The binder covers a mostly helical surface of the acyl carrier protein from a Rhodospirillaceae bacterium. Exposed hydrophobic side chains lie among glutamates and aspartates, and a neighboring loop presents a lysine.

Target sequence: MATGTDHQPSPDTFAALYEVIGGFNKTGTVLTPGTRFSEDLNFDSLVVMEFVAEVEDRFDISVPLNLLPDIATIADFAVALEKIVAEDRR

The binder is a 116-residue nanobody, whose framework supports three binding loops, CDR1, CDR2 and CDR3.

Starting sequence: EVQLVESGGGLVQAGGSLRLFCAASGFTISGFSMAWLRQAPGKRREWVALISRGGRTIYADSVKDRFTISRDNAKNTVSLQMNSLKPEDTAIYFCARRISPTDRLWGQGTQVTVSS

Residues are numbered sequentially along each chain, not by an antibody convention. All structures and binding changes here are computed predictions rather than measurements. Each trial mutates the best design so far, called the parent, and is judged against it.

## Trial 1: L50R

If the binder carries L50R, does its binding get stronger? No, it is predicted to weaken greatly.

Leu50, in CDR2, rests against the target's Met49 and Glu50. Arginine could in principle pair with that glutamate, but the variant has no reliably modelled pose. A long, charged side chain probably fits poorly where leucine supplies compact hydrophobic packing. Leu50 stays.

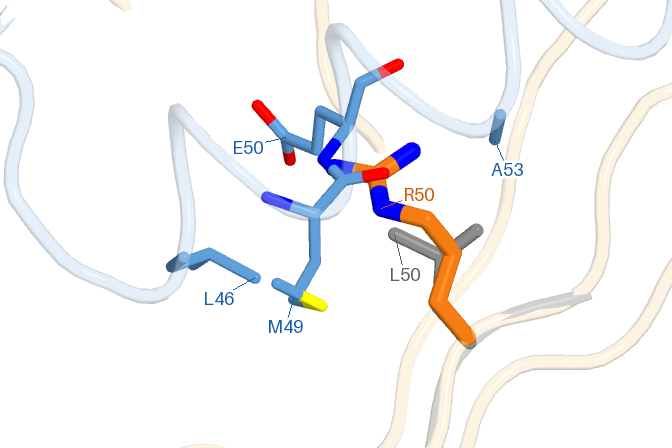
L50R overlaid on the parent's pose near target Leu46, Met49, Glu50 and Ala53, with the old side chain gray, the new one orange and target residues blue. Throughout, dashed lines are the polar contacts of just the one model drawn; the text goes by what most predictions agree on, which may be fewer bonds.

## Trial 2: R104A

Assuming the R104A variant is built, does it beat the parent? Probably not; its predicted binding falls far short.

Arg104, in CDR3, touches the target's Leu46 and forms a salt bridge with its Glu50. Alanine has neither the reach nor the charge to do the same, which may explain why the variant cannot be placed with confidence. The parent is kept.

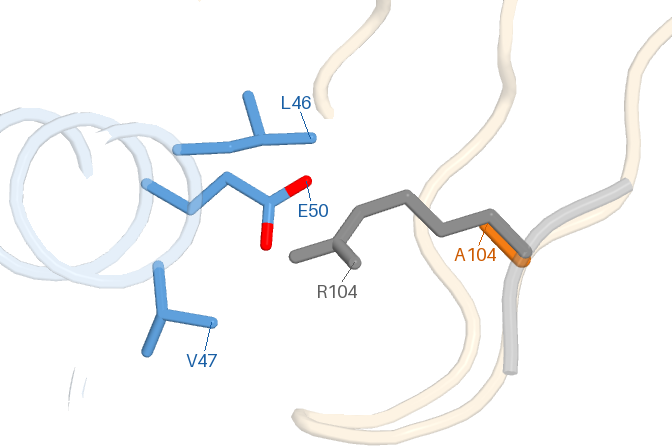
R104A overlaid on the parent's pose, with target Leu46, Val47 and Glu50.

## Trial 3: P101Q

Is the P101Q variant better, worse or the same as the parent at binding? Worse, according to the prediction.

Pro101, in CDR3, lies against the target's Phe24 and Lys26. With glutamine, the pose is uncertain. Proline restricts the backbone and offers a small nonpolar ring, so a flexible, polar replacement may cost both loop shape and packing. Pro101 remains.

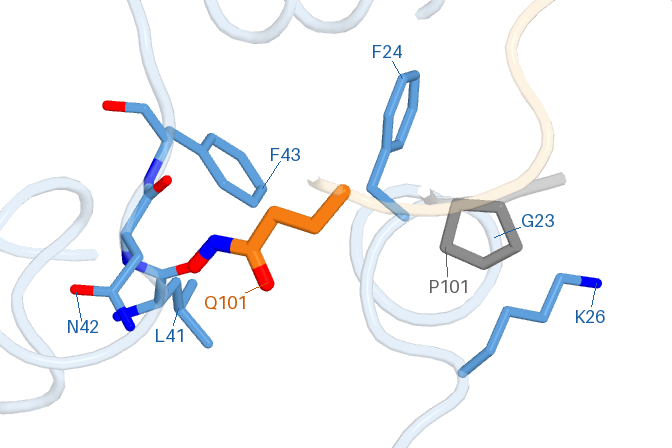
P101Q, with target residues including Gly23, Phe24, Lys26 and Phe43.

## Trial 4: R98K

If R98K is the only difference from the parent, does binding remain the same? No, it is expected to drop sharply.

Arg98, in CDR3, hydrogen-bonds to the backbone of the target's Gly23 and leans on its Phe24. Lysine preserves the charge but yields no trustworthy pose. This suggests that arginine's flat guanidinium group, with its several hydrogen-bond donors, matters beyond charge alone. Arg98 is retained.

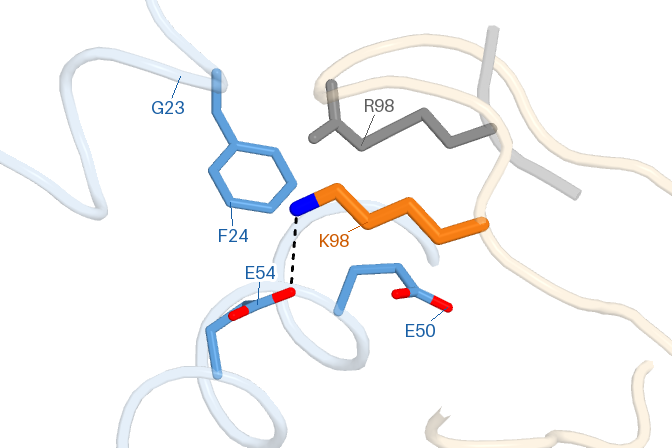
R98K, with target Gly23, Phe24, Glu50 and Glu54.

## Trial 5: I58Y

If the binder carries I58Y, does it hold the target more tightly? Yes, predicted binding becomes much stronger.

Ile58, in CDR2, makes nonpolar contact with the target's Val52, Ala53 and Leu65. Tyrosine keeps Ala53, trades the others for Met49 and Glu56, and hydrogen-bonds to Glu56. A ring tipped with a hydroxyl seems well suited to this boundary between hydrophobic and acidic surface.

Nearby, the binder's Arg56 gains a salt bridge with target Asp57 while losing its packing against Asp60 and Ile61. The I58Y variant becomes the parent.

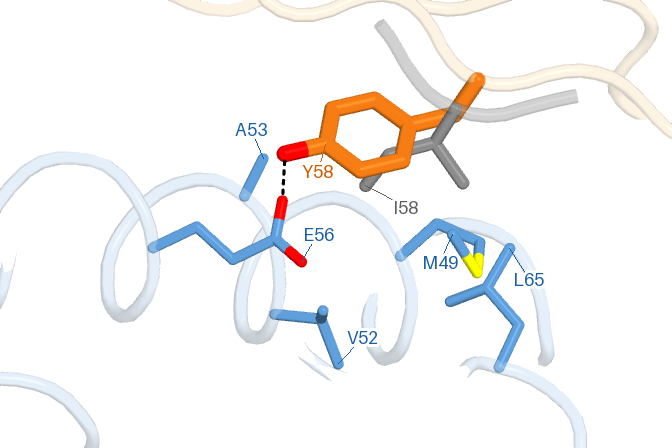
I58Y, with target Met49, Val52, Ala53, Glu56 and Leu65.

## Trial 6: S52R

Assuming S52R is built on this new parent, does it bind better? Probably not; it is computed to be far weaker.

Ser52, in CDR2, hydrogen-bonds to the target's Asp57. Arginine offers a complementary charge, yet no dependable pose emerges. A site that serine can already reach across may simply lack room for so large a side chain. Ser52 stays.

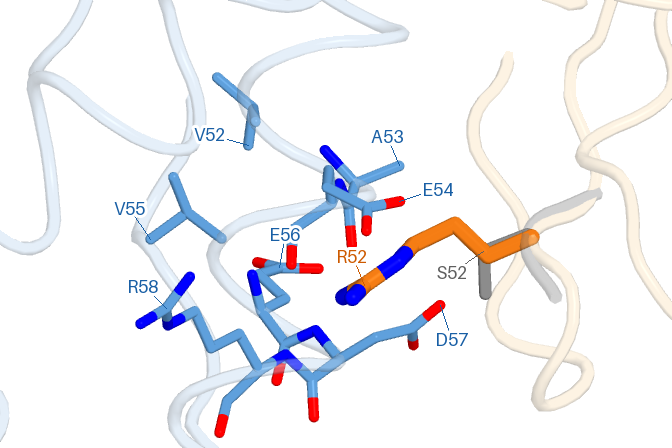
S52R overlaid on the parent's pose, with the target stretch from Val52 to Arg58.

## Trial 7: P101D

Does P101D leave binding better, worse or the same? Worse, as modelled.

In the current parent, Pro101 nestles against the target's Phe24, Asn25 and Lys26. Aspartate keeps only the Lys26 contact, and forms no salt bridge with it despite the opposite charge. The lost packing appears to go uncompensated, and the mutation is dropped.

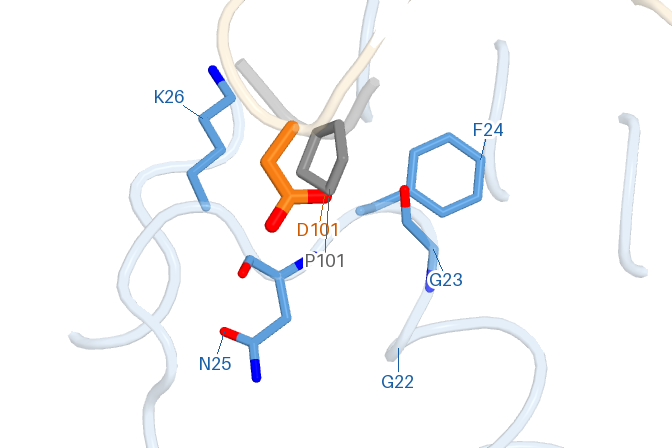
P101D, with the target stretch from Gly22 to Lys26.

## Trial 8: P101Y

With P101Y as the only change, does binding hold steady? No, the prediction shows a large decrease.

Tyrosine keeps proline's contacts with target Phe24 and Lys26 but loses Asn25. It also reaches the target's Phe43 and hydrogen-bonds to the backbone of Leu41 and Asn42. These contacts do not explain the decline. Since glutamine, aspartate and tyrosine all fare worse, proline's effect on loop shape is a plausible common cause. Pro101 is kept.

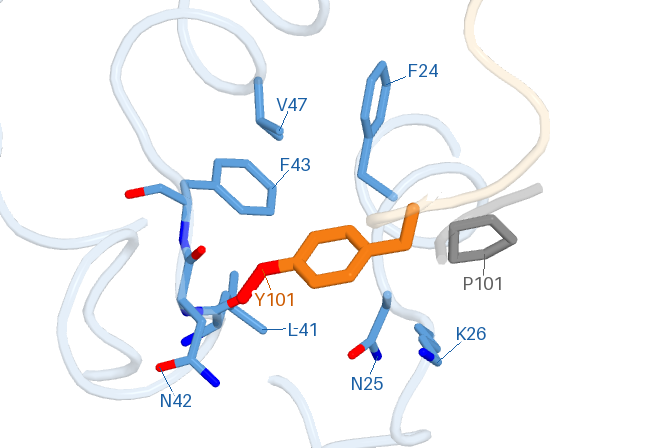
P101Y, with target residues including Phe24, Lys26, Leu41, Asn42 and Phe43.

## Trial 9: S33I and D103E

If the binder carries both S33I and D103E, does binding get stronger? Yes, it is predicted to strengthen.

Ser33, in CDR1, has no consistent contact with the target, whereas isoleucine settles against the target's Glu50 and Glu54. Glutamate has nonpolar carbons below its charged tip, which a hydrophobic neighbor can cover. Position 103, in CDR3, makes no lasting contact as either aspartate or glutamate.

The new packing may contribute, but neither mutation is tested alone, so the gain belongs to the pair. Both pass into the parent.

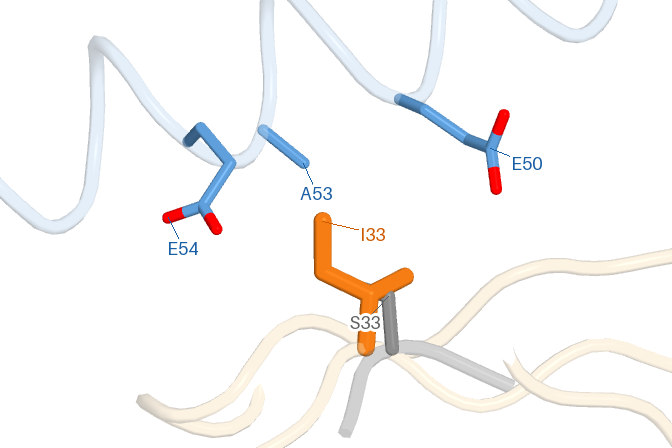
S33I, with target Glu50, Ala53 and Glu54.

## Trial 10: R56K

Supposing the R56K variant is made, does it outdo the parent? Probably not; their predicted binding is about even.

Arg56, in CDR2, lies along the target's Glu56, forms salt bridges with Asp57 and Asp60, and hydrogen-bonds to the Ile61 backbone. Lysine retains only the Glu56 contact, and the binder's Arg53 now sits close to the like-charged Arg58 of the target.

The contacts alone would suggest a loss. Perhaps a long, positive side chain near this acidic patch is enough. With no gain, the parent keeps Arg56.

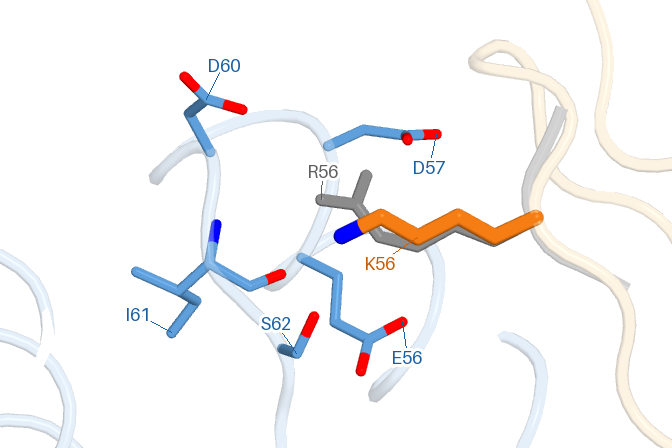
R56K, with target Glu56, Asp57, Asp60, Ile61 and Ser62.

## Trial 11: R104Y

Is R104Y better, worse or the same for binding the target? Better, by the prediction.

Arg104 contacts the target's Leu46 and pairs its charge with Glu50. Tyrosine maintains the Leu46 contact, rests against Glu50, and replaces the salt bridge with a hydrogen bond. Taken with the alanine result, this suggests that the position needs enough bulk to reach Leu46 and a polar group for Glu50, while positive charge is optional. R104Y is carried forward.

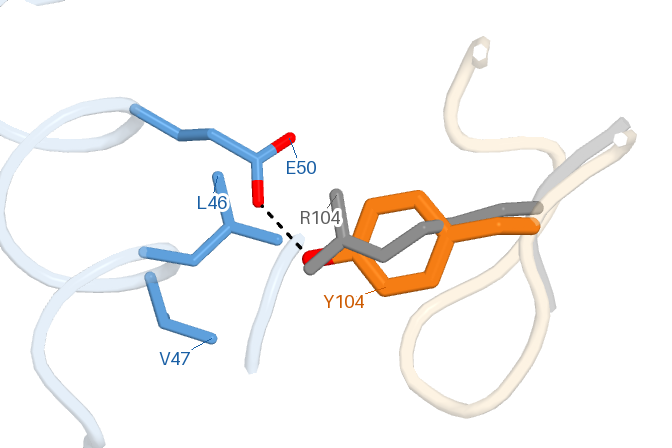
R104Y, with target Leu46, Val47 and Glu50.

## Trial 12: T102S

If T102S is the only difference from the parent, does binding remain the same? Yes, it is expected to stay about level.

Thr102, in CDR3, sits against the target's Lys26. Serine, lacking threonine's methyl group, only grazes that lysine, so the contact seems to contribute little. The parent is unchanged.

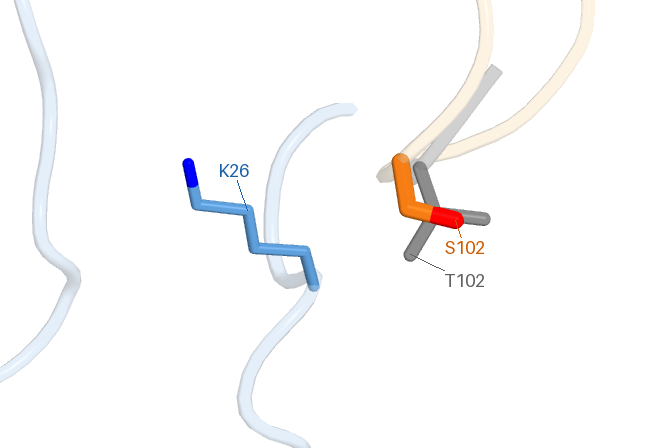
T102S, with target Lys26.

## Trial 13: R56N

Does giving the binder R56N strengthen its binding? No, modelled binding becomes much weaker.

Asparagine keeps none of arginine's contacts with target Glu56, Asp57, Asp60 and Ile61. The binder shifts on the target, and its Pro101 loses contact with target Lys26. Because lysine is tolerated here, the likely problem is the loss of length, positive charge or both. Arg56 stays.

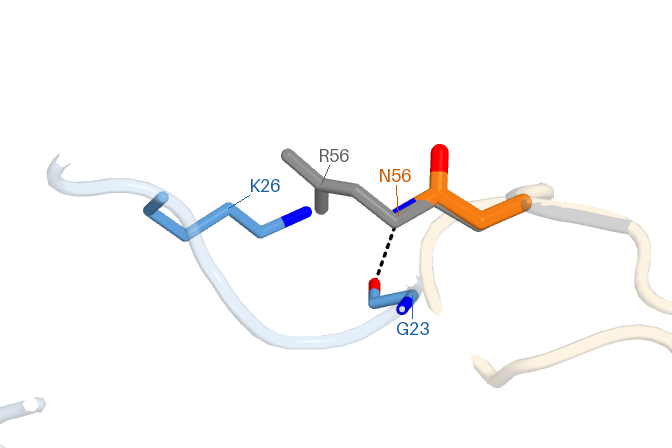
R56N, with the parent overlaid on the variant's pose and target Gly23 and Lys26 drawn.

## Trial 14: S52R

Assuming S52R is built on the present parent, which has since gained S33I, D103E and R104Y, does it come out ahead? Probably not; predicted binding falls far behind.

Ser52 still hydrogen-bonds to the target's Asp57, and arginine again leaves the pose unresolved. If crowding is the cause, the mutations elsewhere do not relieve it. Serine is retained.

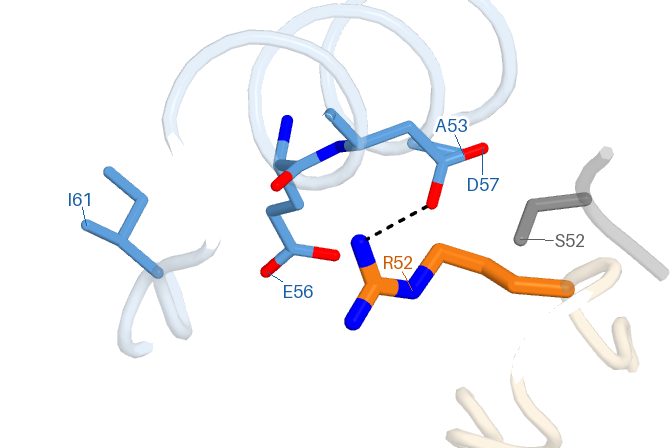
S52R, with target Ala53, Glu56, Asp57 and Ile61.

## Trial 15: I33K

Is the I33K variant a better binder than the parent, a worse one or its equal? It is predicted to be far worse.

Ile33 lies against the target's Glu50 and Glu54, seemingly natural partners for lysine, yet the variant has no convincing pose. Lysine may be unable to bring its charge to their tips, or may be repelled by the binder's Arg53, which already pairs with Glu54. Ile33 remains.

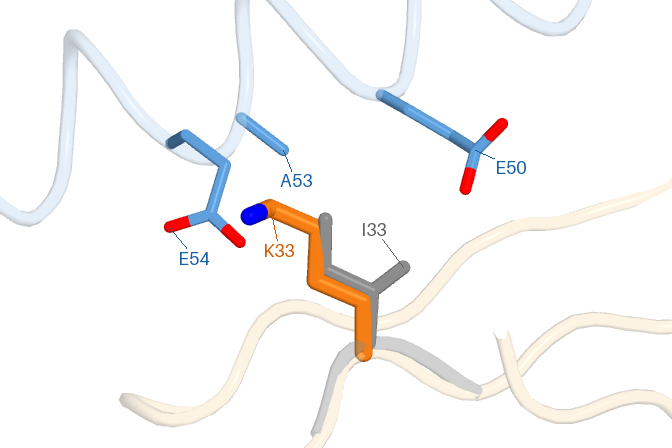
I33K overlaid on the parent's pose, with target Glu50, Ala53 and Glu54.

## Trial 16: I99V and T102S

If I99V and T102S are the only differences from the parent, does binding stay the same? Yes, computed binding is essentially unchanged.

Position 99, in CDR3, has no persistent target contact as isoleucine or valine. Ser102 again only brushes the target's Lys26, which threonine touches more fully. Trimming both side chains appears harmless but brings no benefit, so neither mutation is kept.

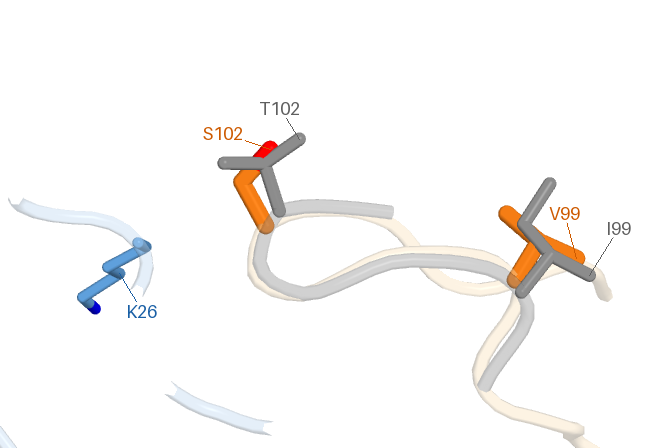
The T102S and I99V variant, with target Lys26.

## What this target wants from a binder

The best design comes from trial 11 and carries S33I, I58Y, D103E and R104Y. Its interface is modelled with confidence, and it is predicted to bind far better than the starting nanobody.

Final sequence: EVQLVESGGGLVQAGGSLRLFCAASGFTISGFIMAWLRQAPGKRREWVALISRGGRTYYADSVKDRFTISRDNAKNTVSLQMNSLKPEDTAIYFCARRISPTEYLWGQGTQVTVSS

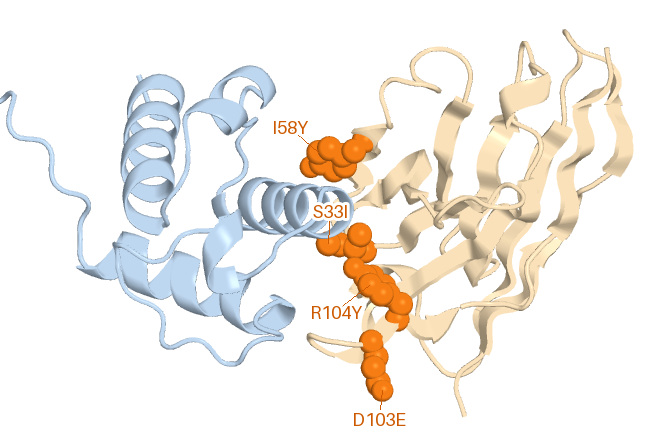
The final complex, with the target pale blue, the binder pale orange and side chains that differ from the start as orange spheres.

Where the target's hydrophobic and acidic residues meet, the predictions favor side chains that both pack and hydrogen-bond. The binder's Tyr58 does this at target Met49, Ala53 and Glu56, and its Tyr104 at Leu46 and Glu50. The binder's Leu50 and untested framework Trp47 supply nonpolar packing, as does Ile33, whose gain is seen only together with D103E.

Around the target's Glu54, Asp57 and Asp60, the favored binder has a small hydrogen-bonding Ser52 and a long, positive residue at position 56, alongside the untested Arg53. Near the target's Phe24 and Lys26, it keeps the rigid Pro101 and also Arg98, which pairs with target Glu50 in the final model. Binder positions 99 and 102 tolerate the small trims tried.

The predictions argue against replacing Pro101, exchanging Arg98 for lysine, or putting short side chains at positions 56 and 104. They also discourage adding positive charge merely because the target is acidic: at binder positions 33, 50 and 52, doing so sharply weakens predicted binding.